Designing a minibinder against ribosomal protein L4

This site on the 50S ribosomal protein L4 of Staphylococcus aureus mixes greasy side chains with charged and polar ones, across helices, strands and loops. Covering such a surface takes water away from both kinds, so a binder has to bury hydrocarbon without stranding polar groups.

Target sequence: KMRRLALRSALSFKVQENGLTVVDAFNFEAPKTKELKNVLSTLEQPKKVLVVTENEDVNVELSARNIPGVQVTTAKGLNVLDITNADSLVITEAAANKVEEVLG

Starting binder, 75 residues: QSHGSSAARFIRVLLRRFIARMEEEGGEEAIREAMERGIRELRQKYPKSIARFLILIFRDAVEEAIAEFRRRRAQ

A model of the two together, with the target as the first chain:
């Protein structure tokens, strides 16, 4: 209960900073750093980015390894520290649904 | 390839409208109506799963704004 409230508060604050973007999905069949950089280049705050996927996605993680300032986590792994440290949060539609189920 | 949209910008617009209405007319009915209007706009703009997530965030921001408004009036 208290962890859920803290997480919800952190997400709300991030939204008020214009630091939340929702994407359909990445759909990577292999690591694709250039494609990931392309998606992230559309963000208003491109510095430190936290990417949230529904489940572990090795192709997204490997794609992000070569991009400075990008961290990848799952909906279940999402935590207050990572949200607070990020300048921008990018969440897939599937991850958003999972987070809502946990926090709702 | 999928591309994102900035949900945060839209929620900020909705929050500003909510706060403006609450400051102008701070009764419980007016606050409820302003919140419901924001929720309806989120449902109209986004797919159901995304709207539910964004509504969760919007409601939390609204509750904080209400608490802040009430603190100012209690002084």
């Amino acid at each position: 209960k208290m962890r859920r409230l803290a997480l919800r508060s952190a997400l709300s604050f991030k939204v008020q900073e214009n630091g939340l973007t929702v994407v359909d999905a990445f759909n990577f069949e292999a690591p694709k750093t250039k494609e990931l950089k392309n998606v992230l280049s559309t963000l208003e705050q491109p510095k430190k980015v936290l990417v949230v996927t529904e489940n572990e996605d090795v192709n997204v993680e490997l794609s992000a390894r070569n991009i400075p300032g990008v961290q990848v986590t799952t909906a279940k792994g999402l935590n207050v520290l990572d949200i607070t440290n990020a300048d921008s949060l990018v969440i897939t539609e599937a991850a958003a649904n999972k987070v809502e189920e946990v926090l709702g | 390839q999928s591309h994102g949209s900035s949900a945060a910008r839209f929620i900020r617009v909705l929050l500003r409208r909510f706060i403006a209405r609450m400051e102008e007319e701070g009764g419980e009915e007016a606050i409820r109506e302003a919140m419901e209007r924001g929720i309806r706009e989120l449902r109209q703009k986004y797919p159901k799963s995304i709207a539910r997530f964004l509504i969760l965030i919007f409601r939390d921001a609204v509750e904080e704004a209400i608490a802040e408004f009430r603190r100012r009036r209690a002084q």

All structures and outcomes here are computed, and none has been measured. Each variant is made from the best design so far and compared with it.

1. A8S changes the binder's first helix. The starting design has no reliable pose, so the alanine has no contacts to report. Is A8S bad news for binding? Prediction: No, it's good news, and A8S is kept. Binder S8 hydrogen-bonds to the backbone of target V15, N18 and L20 and rests against V15 and G19. A small polar residue may help settle the binder beside these backbone groups.

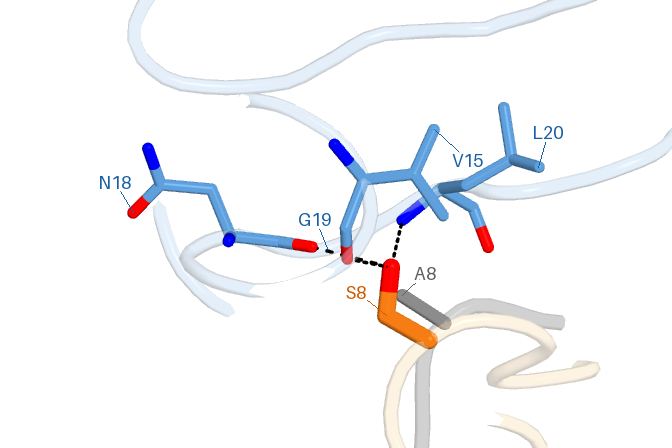
A8S beside target V15, N18, G19 and L20, with the old side chain gray, the new one orange and target residues blue. Throughout, dashed lines are the polar contacts of just the one model drawn; the discussion ignores those that don't recur across predictions.

2. A61L enlarges an alanine in the binder's third helix that lies against target Q16. Should this variant be considered a downgrade? Prediction: No, a large upgrade, and it is carried forward. The leucine reaches target S12 and V15 as well as Q16, probably burying more nonpolar surface. Elsewhere, binder H3 gains backbone hydrogen bonds with target D24, while binder S6 loses its bond to target E44 and binder S8 its bonds to the backbone of target V15 and N18.

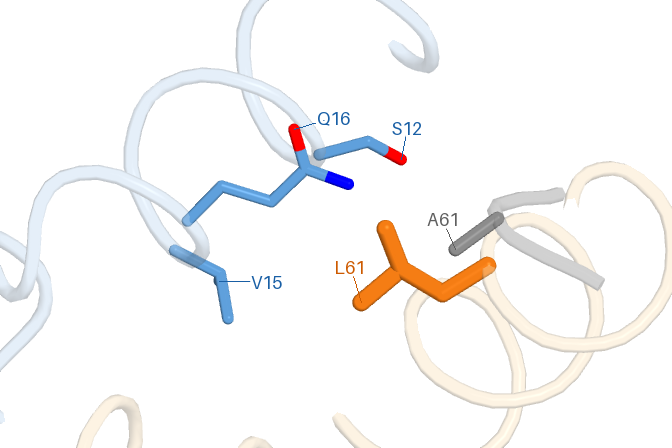
A61L with target S12, V15 and Q16.

3. G4V adds a side chain in the binder's short strand, where glycine only grazes target T21, V22 and V23. What affinity change is expected? Prediction: An increase, so G4V stays. The valine packs against target V23. Its branched side chain suits a strand and offers a hydrophobic contact, and either property could help.

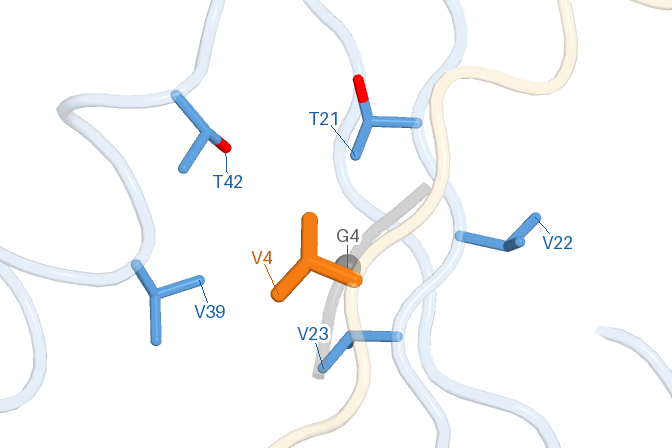
G4V with target T21, V22, V23, V39 and T42.

4. V4Y puts an aromatic ring in place of the binder valine that touches target V23. Is it harmful or helpful to the complex? Prediction: Harmful, and valine remains. The tyrosine keeps the V23 contact and also reaches target T42. Added contact does not explain a loss, but the spot may suit a compact side chain better than a bulky one.

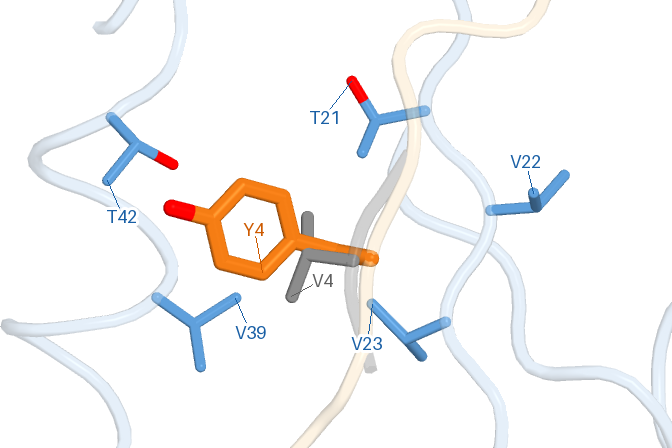
V4Y with target T21, V22, V23, V39 and T42.

5. R12Q removes a charge from the binder's first helix, where arginine lies against target Q16 and N18, hydrogen-bonding to the Q16 backbone and to N18. Is the variant likely to gain or lose affinity? Prediction: Likely neither, so arginine stays. Glutamine makes similar bonds and adds one to the backbone of target V15, which suggests the charge is dispensable.

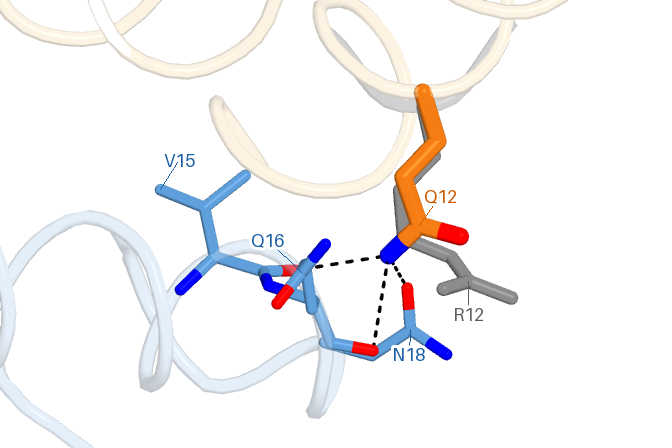
R12Q with target V15, Q16 and N18.

6. L54S shrinks a leucine in the binder's third helix that just brushes target L20. Is this bad news for binding? Prediction: Yes, it's bad news, and leucine is retained. The serine makes no lasting contact with the target. Binder F53 now touches target L20, and binder Y46 leaves target V22. The leucine may matter mainly by holding its neighbours in position.

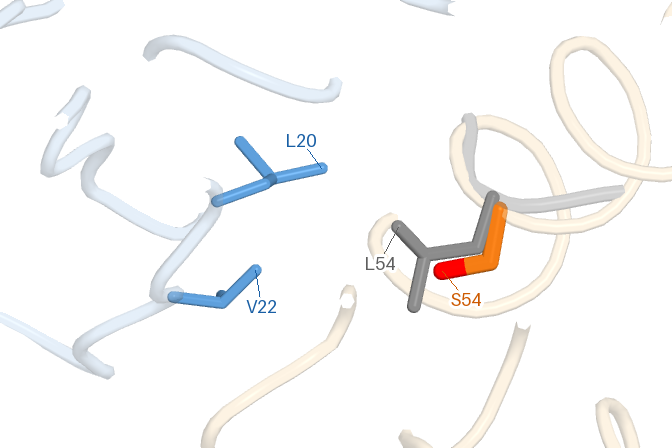
L54S with target L20 and V22.

7. F53V/L54M alters adjacent residues of the binder's third helix. F53 nestles among target L11, I91, A96, V99 and E100, while L54 has only a glancing contact with target L20. Is this variant a downgrade? Prediction: Yes, a large one, and neither substitution is kept. The binder no longer has a dependable pose. Valine may be too small to fill the ring's place, but the two substitutions cannot be judged separately here.

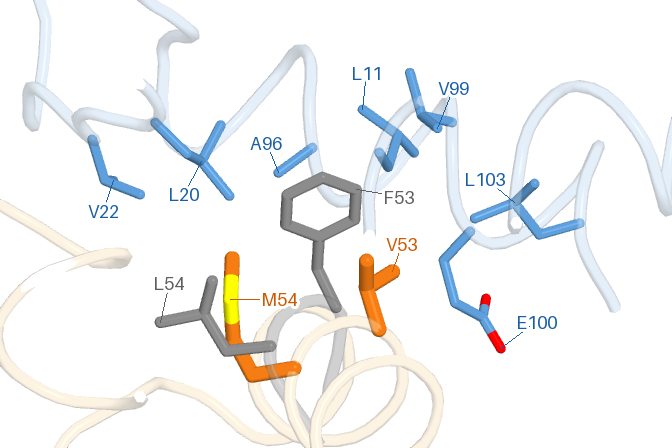
F53V/L54M with target L11, L20, V22, A96, V99, E100 and L103.

8. F53Y adds only a hydroxyl to the binder ring that sits among target L11, I91, A96, V99 and E100. What is the expected affinity change? Prediction: A large decrease, so phenylalanine stays. No convincing pose emerges, leaving no new contacts to read. A plausible explanation is that this mostly nonpolar pocket lacks either room or a partner for a hydroxyl.

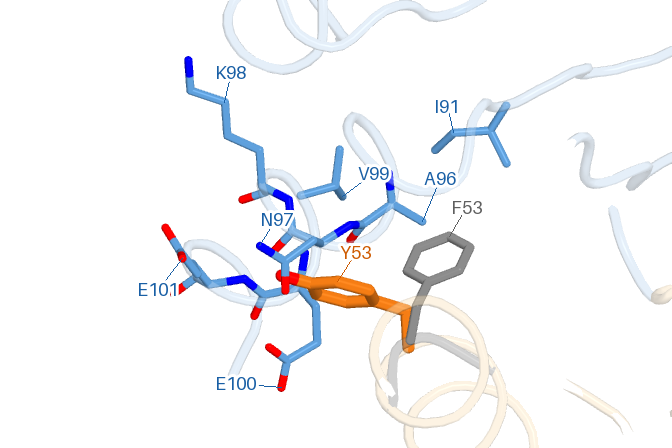
F53Y laid onto the earlier design's pose, with target I91, A96, N97, V99 and E100 among the residues drawn.

9. L61D places an acid where the binder's leucine covers target S12, V15 and Q16. Does it harm or help the complex? Prediction: It is very harmful, and is dropped. Aspartate hydrogen-bonds to target S12 but gives up the packing, and binder R12 no longer rests on target N18. That bond probably cannot repay the lost hydrophobic contact and the cost of partly burying a charge.

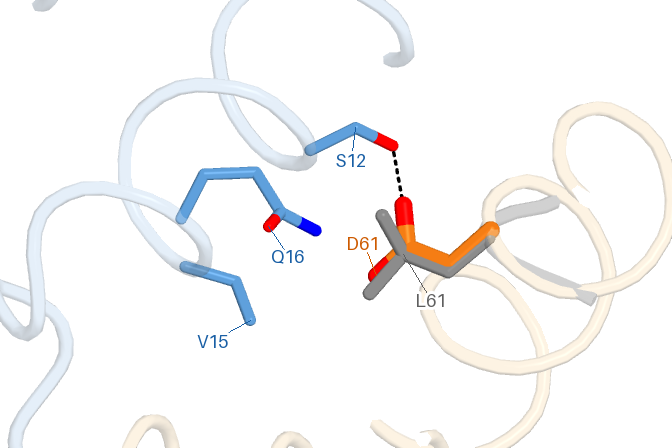
L61D with target S12, V15 and Q16.

10. S8A restores the binder's original alanine. The serine now touches target V15, N18 and L20 and hydrogen-bonds to the backbone of G19 and L20. Is affinity likely to be gained or lost? Prediction: Likely neither, and serine stays. Alanine keeps the packing and the backbone-to-backbone bond with target L20. With L61 and V4 in the binder, the hydroxyl appears to have become optional.

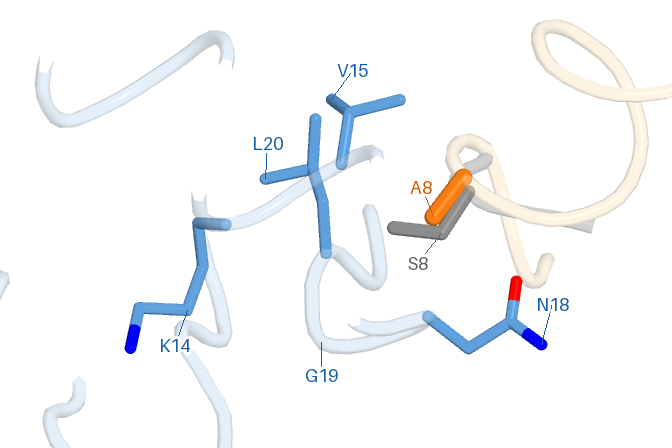
S8A with target K14, V15, N18, G19 and L20.

11. S5G removes the side chain from a binder strand residue whose backbone pairs with target V22. Is that bad news for binding? Prediction: Yes, it's bad news, so serine is retained. The V22 pairing survives, but binder H3 loses its backbone bonds to target D24, and binder S2 trades its bond to target A25 for one to D24. Glycine's flexibility may loosen the neighbouring stretch of chain.

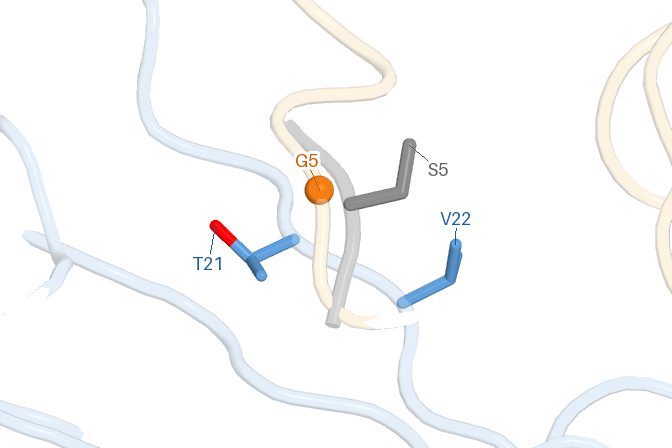
S5G with target T21 and V22.

12. R12K exchanges one basic residue for another where the binder packs against and hydrogen-bonds to target Q16 and N18. Should it count as a downgrade? Prediction: No, essentially a lateral move, and it is not adopted. Lysine preserves those contacts and also touches target V15, while binder S8 regains a bond to the V15 backbone. Several long side chains seem to serve equally well here.

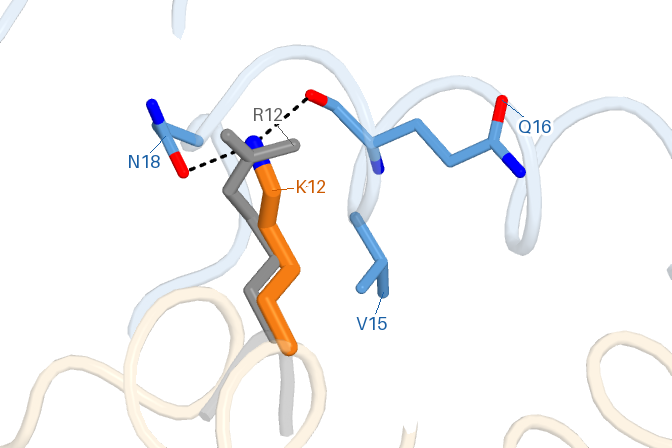
R12K with target V15, Q16 and N18.

13. S2E introduces an acid near the binder's N-terminus, where serine hydrogen-bonds to the backbone of target A25. What change in affinity is expected? Prediction: A decrease, and serine stays. The bond disappears and the glutamate lies close to target D24. Repulsion between the negative charges is a likely cause.

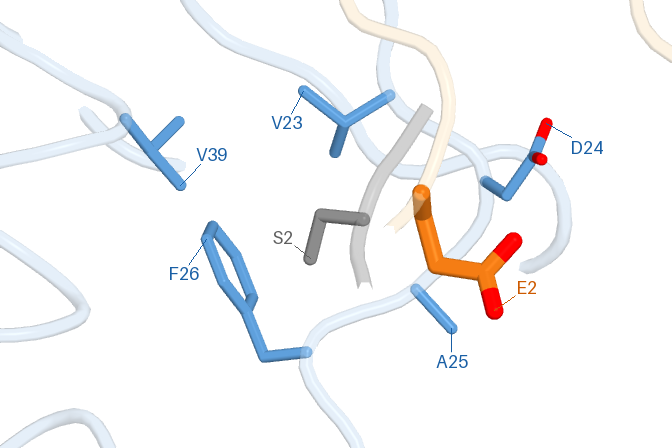
S2E with target V23, D24, A25, F26 and V39.

14. L54Y enlarges the binder leucine that lightly touches target L20. Is it harmful or helpful to the complex? Prediction: Very harmful, so leucine remains. Tyrosine packs against target V22, and binder F53 and D60 gain packing with target L20 and R8, respectively. However, binder A7 loses its backbone bond and packing with target L20, and binder S8 its bond to target G19. The ring may wedge the first helix out of position.

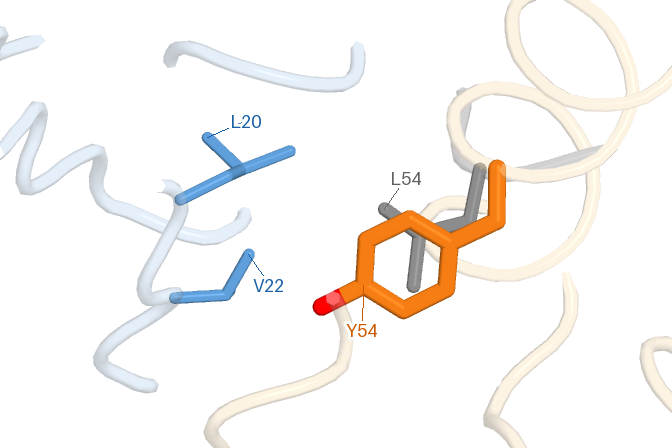
L54Y with target L20 and V22.

15. L56H puts a polar ring in the binder's third helix, where leucine lies against target R8 and L103. Will the variant likely gain or lose affinity? Prediction: Likely lose, and it is set aside. Histidine hydrogen-bonds to target E100 and touches E100, L103 and G104, but leaves R8. Binder F53 also reaches target L103. Leucine is probably a better match for L103 and the hydrocarbon stem of R8.

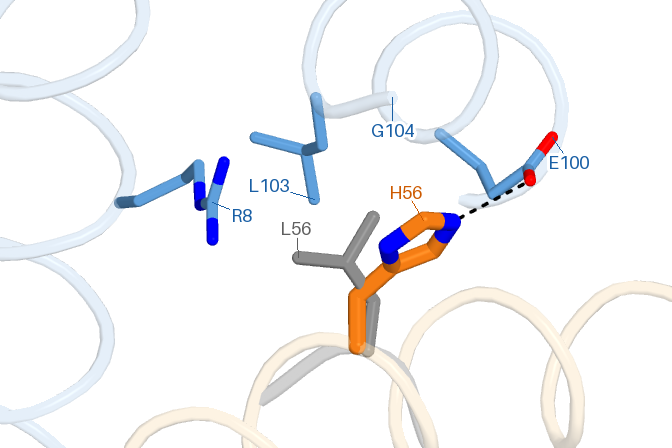
L56H with target R8, E100, L103 and G104.

16. S6N/R12L changes the binder's strand and first helix together. S6 only skims target L20 and T21, while R12 packs against and hydrogen-bonds to target Q16 and N18. Is the pair bad news for binding? Prediction: No, it's good news, and both are carried forward. Binder N6 brushes target N18, L20, T21 and E44, and binder L12 gives up the hydrogen bonds while packing on target V15 and N18. Hydrophobic cover for V15 may help, but neither substitution is tested alone, so neither can take the credit.

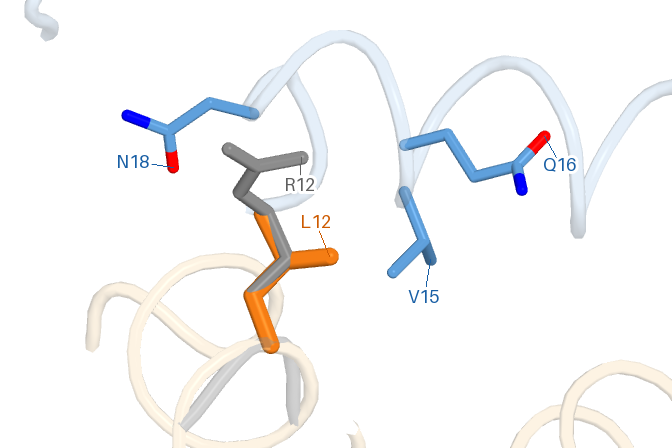
R12L with target V15, Q16 and N18.

17. S2P puts a rigid ring in place of the binder serine that bonds to the backbone of target A25. Is this variant a downgrade? Prediction: No, roughly a lateral move, and serine is kept. Proline loses the bond but leans on target F26 and V39, which may offset the loss.

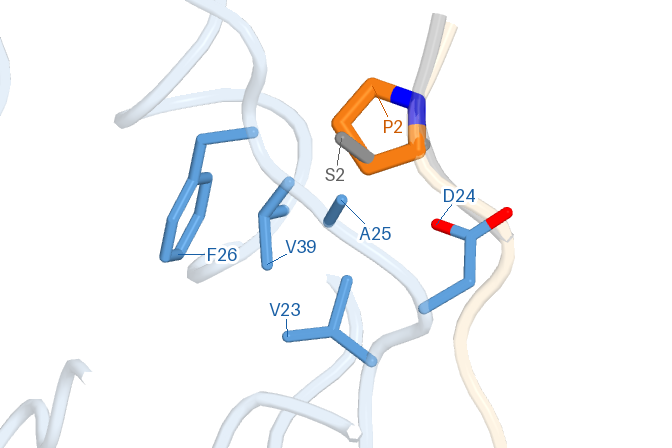
S2P with target V23, D24, A25, F26 and V39.

The best design overall is variant 16, which carries G4V/S6N/A8S/R12L/A61L. It has a confidently modelled interface and is predicted to bind far better than the starting design.

Final sequence: QSHVSNASRFILVLLRRFIARMEEEGGEEAIREAMERGIRELRQKYPKSIARFLILIFRDLVEEAIAEFRRRRAQ

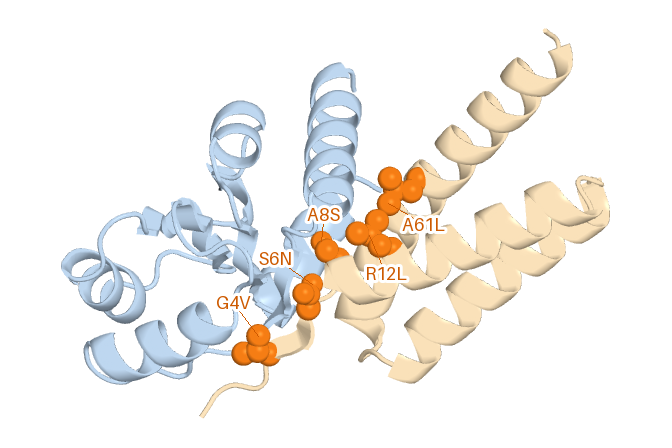
The final complex, with the target pale blue, the binder pale orange and side chains that differ from the start as orange spheres.

What does this target want from a binder? The predictions favor closely fitted hydrophobic side chains on the third helix: phenylalanine at 53 in the pocket around target L11, I91, A96 and V99, leucine at 61 over target V15, leucine at 56 against target L103, and leucine at 54 in an apparently supporting role. Around these, the final model has binder R52 and D60 in salt bridges with target E100 and R8, and binder R9 with target E44, though none of these pairs is tested.

The predictions also favor an N-terminal segment whose backbone pairs with target L20, V22 and D24, with compact valine at binder position 4, touching target V39 in the final model, and serine over glycine at 5. Binder position 8 accepts serine or alanine once the rest is in place, and position 2 serine or proline. Position 12 tolerates arginine, lysine or glutamine, and leucine there is favored together with asparagine at 6.

The binder substitutions predicted to cost affinity are tyrosine at 4, 53 or 54, serine at 54, the F53V/L54M pair, glycine at 5, an acid at 2 near target D24, and polar replacements at 56 or 61, even when they bring a new hydrogen bond.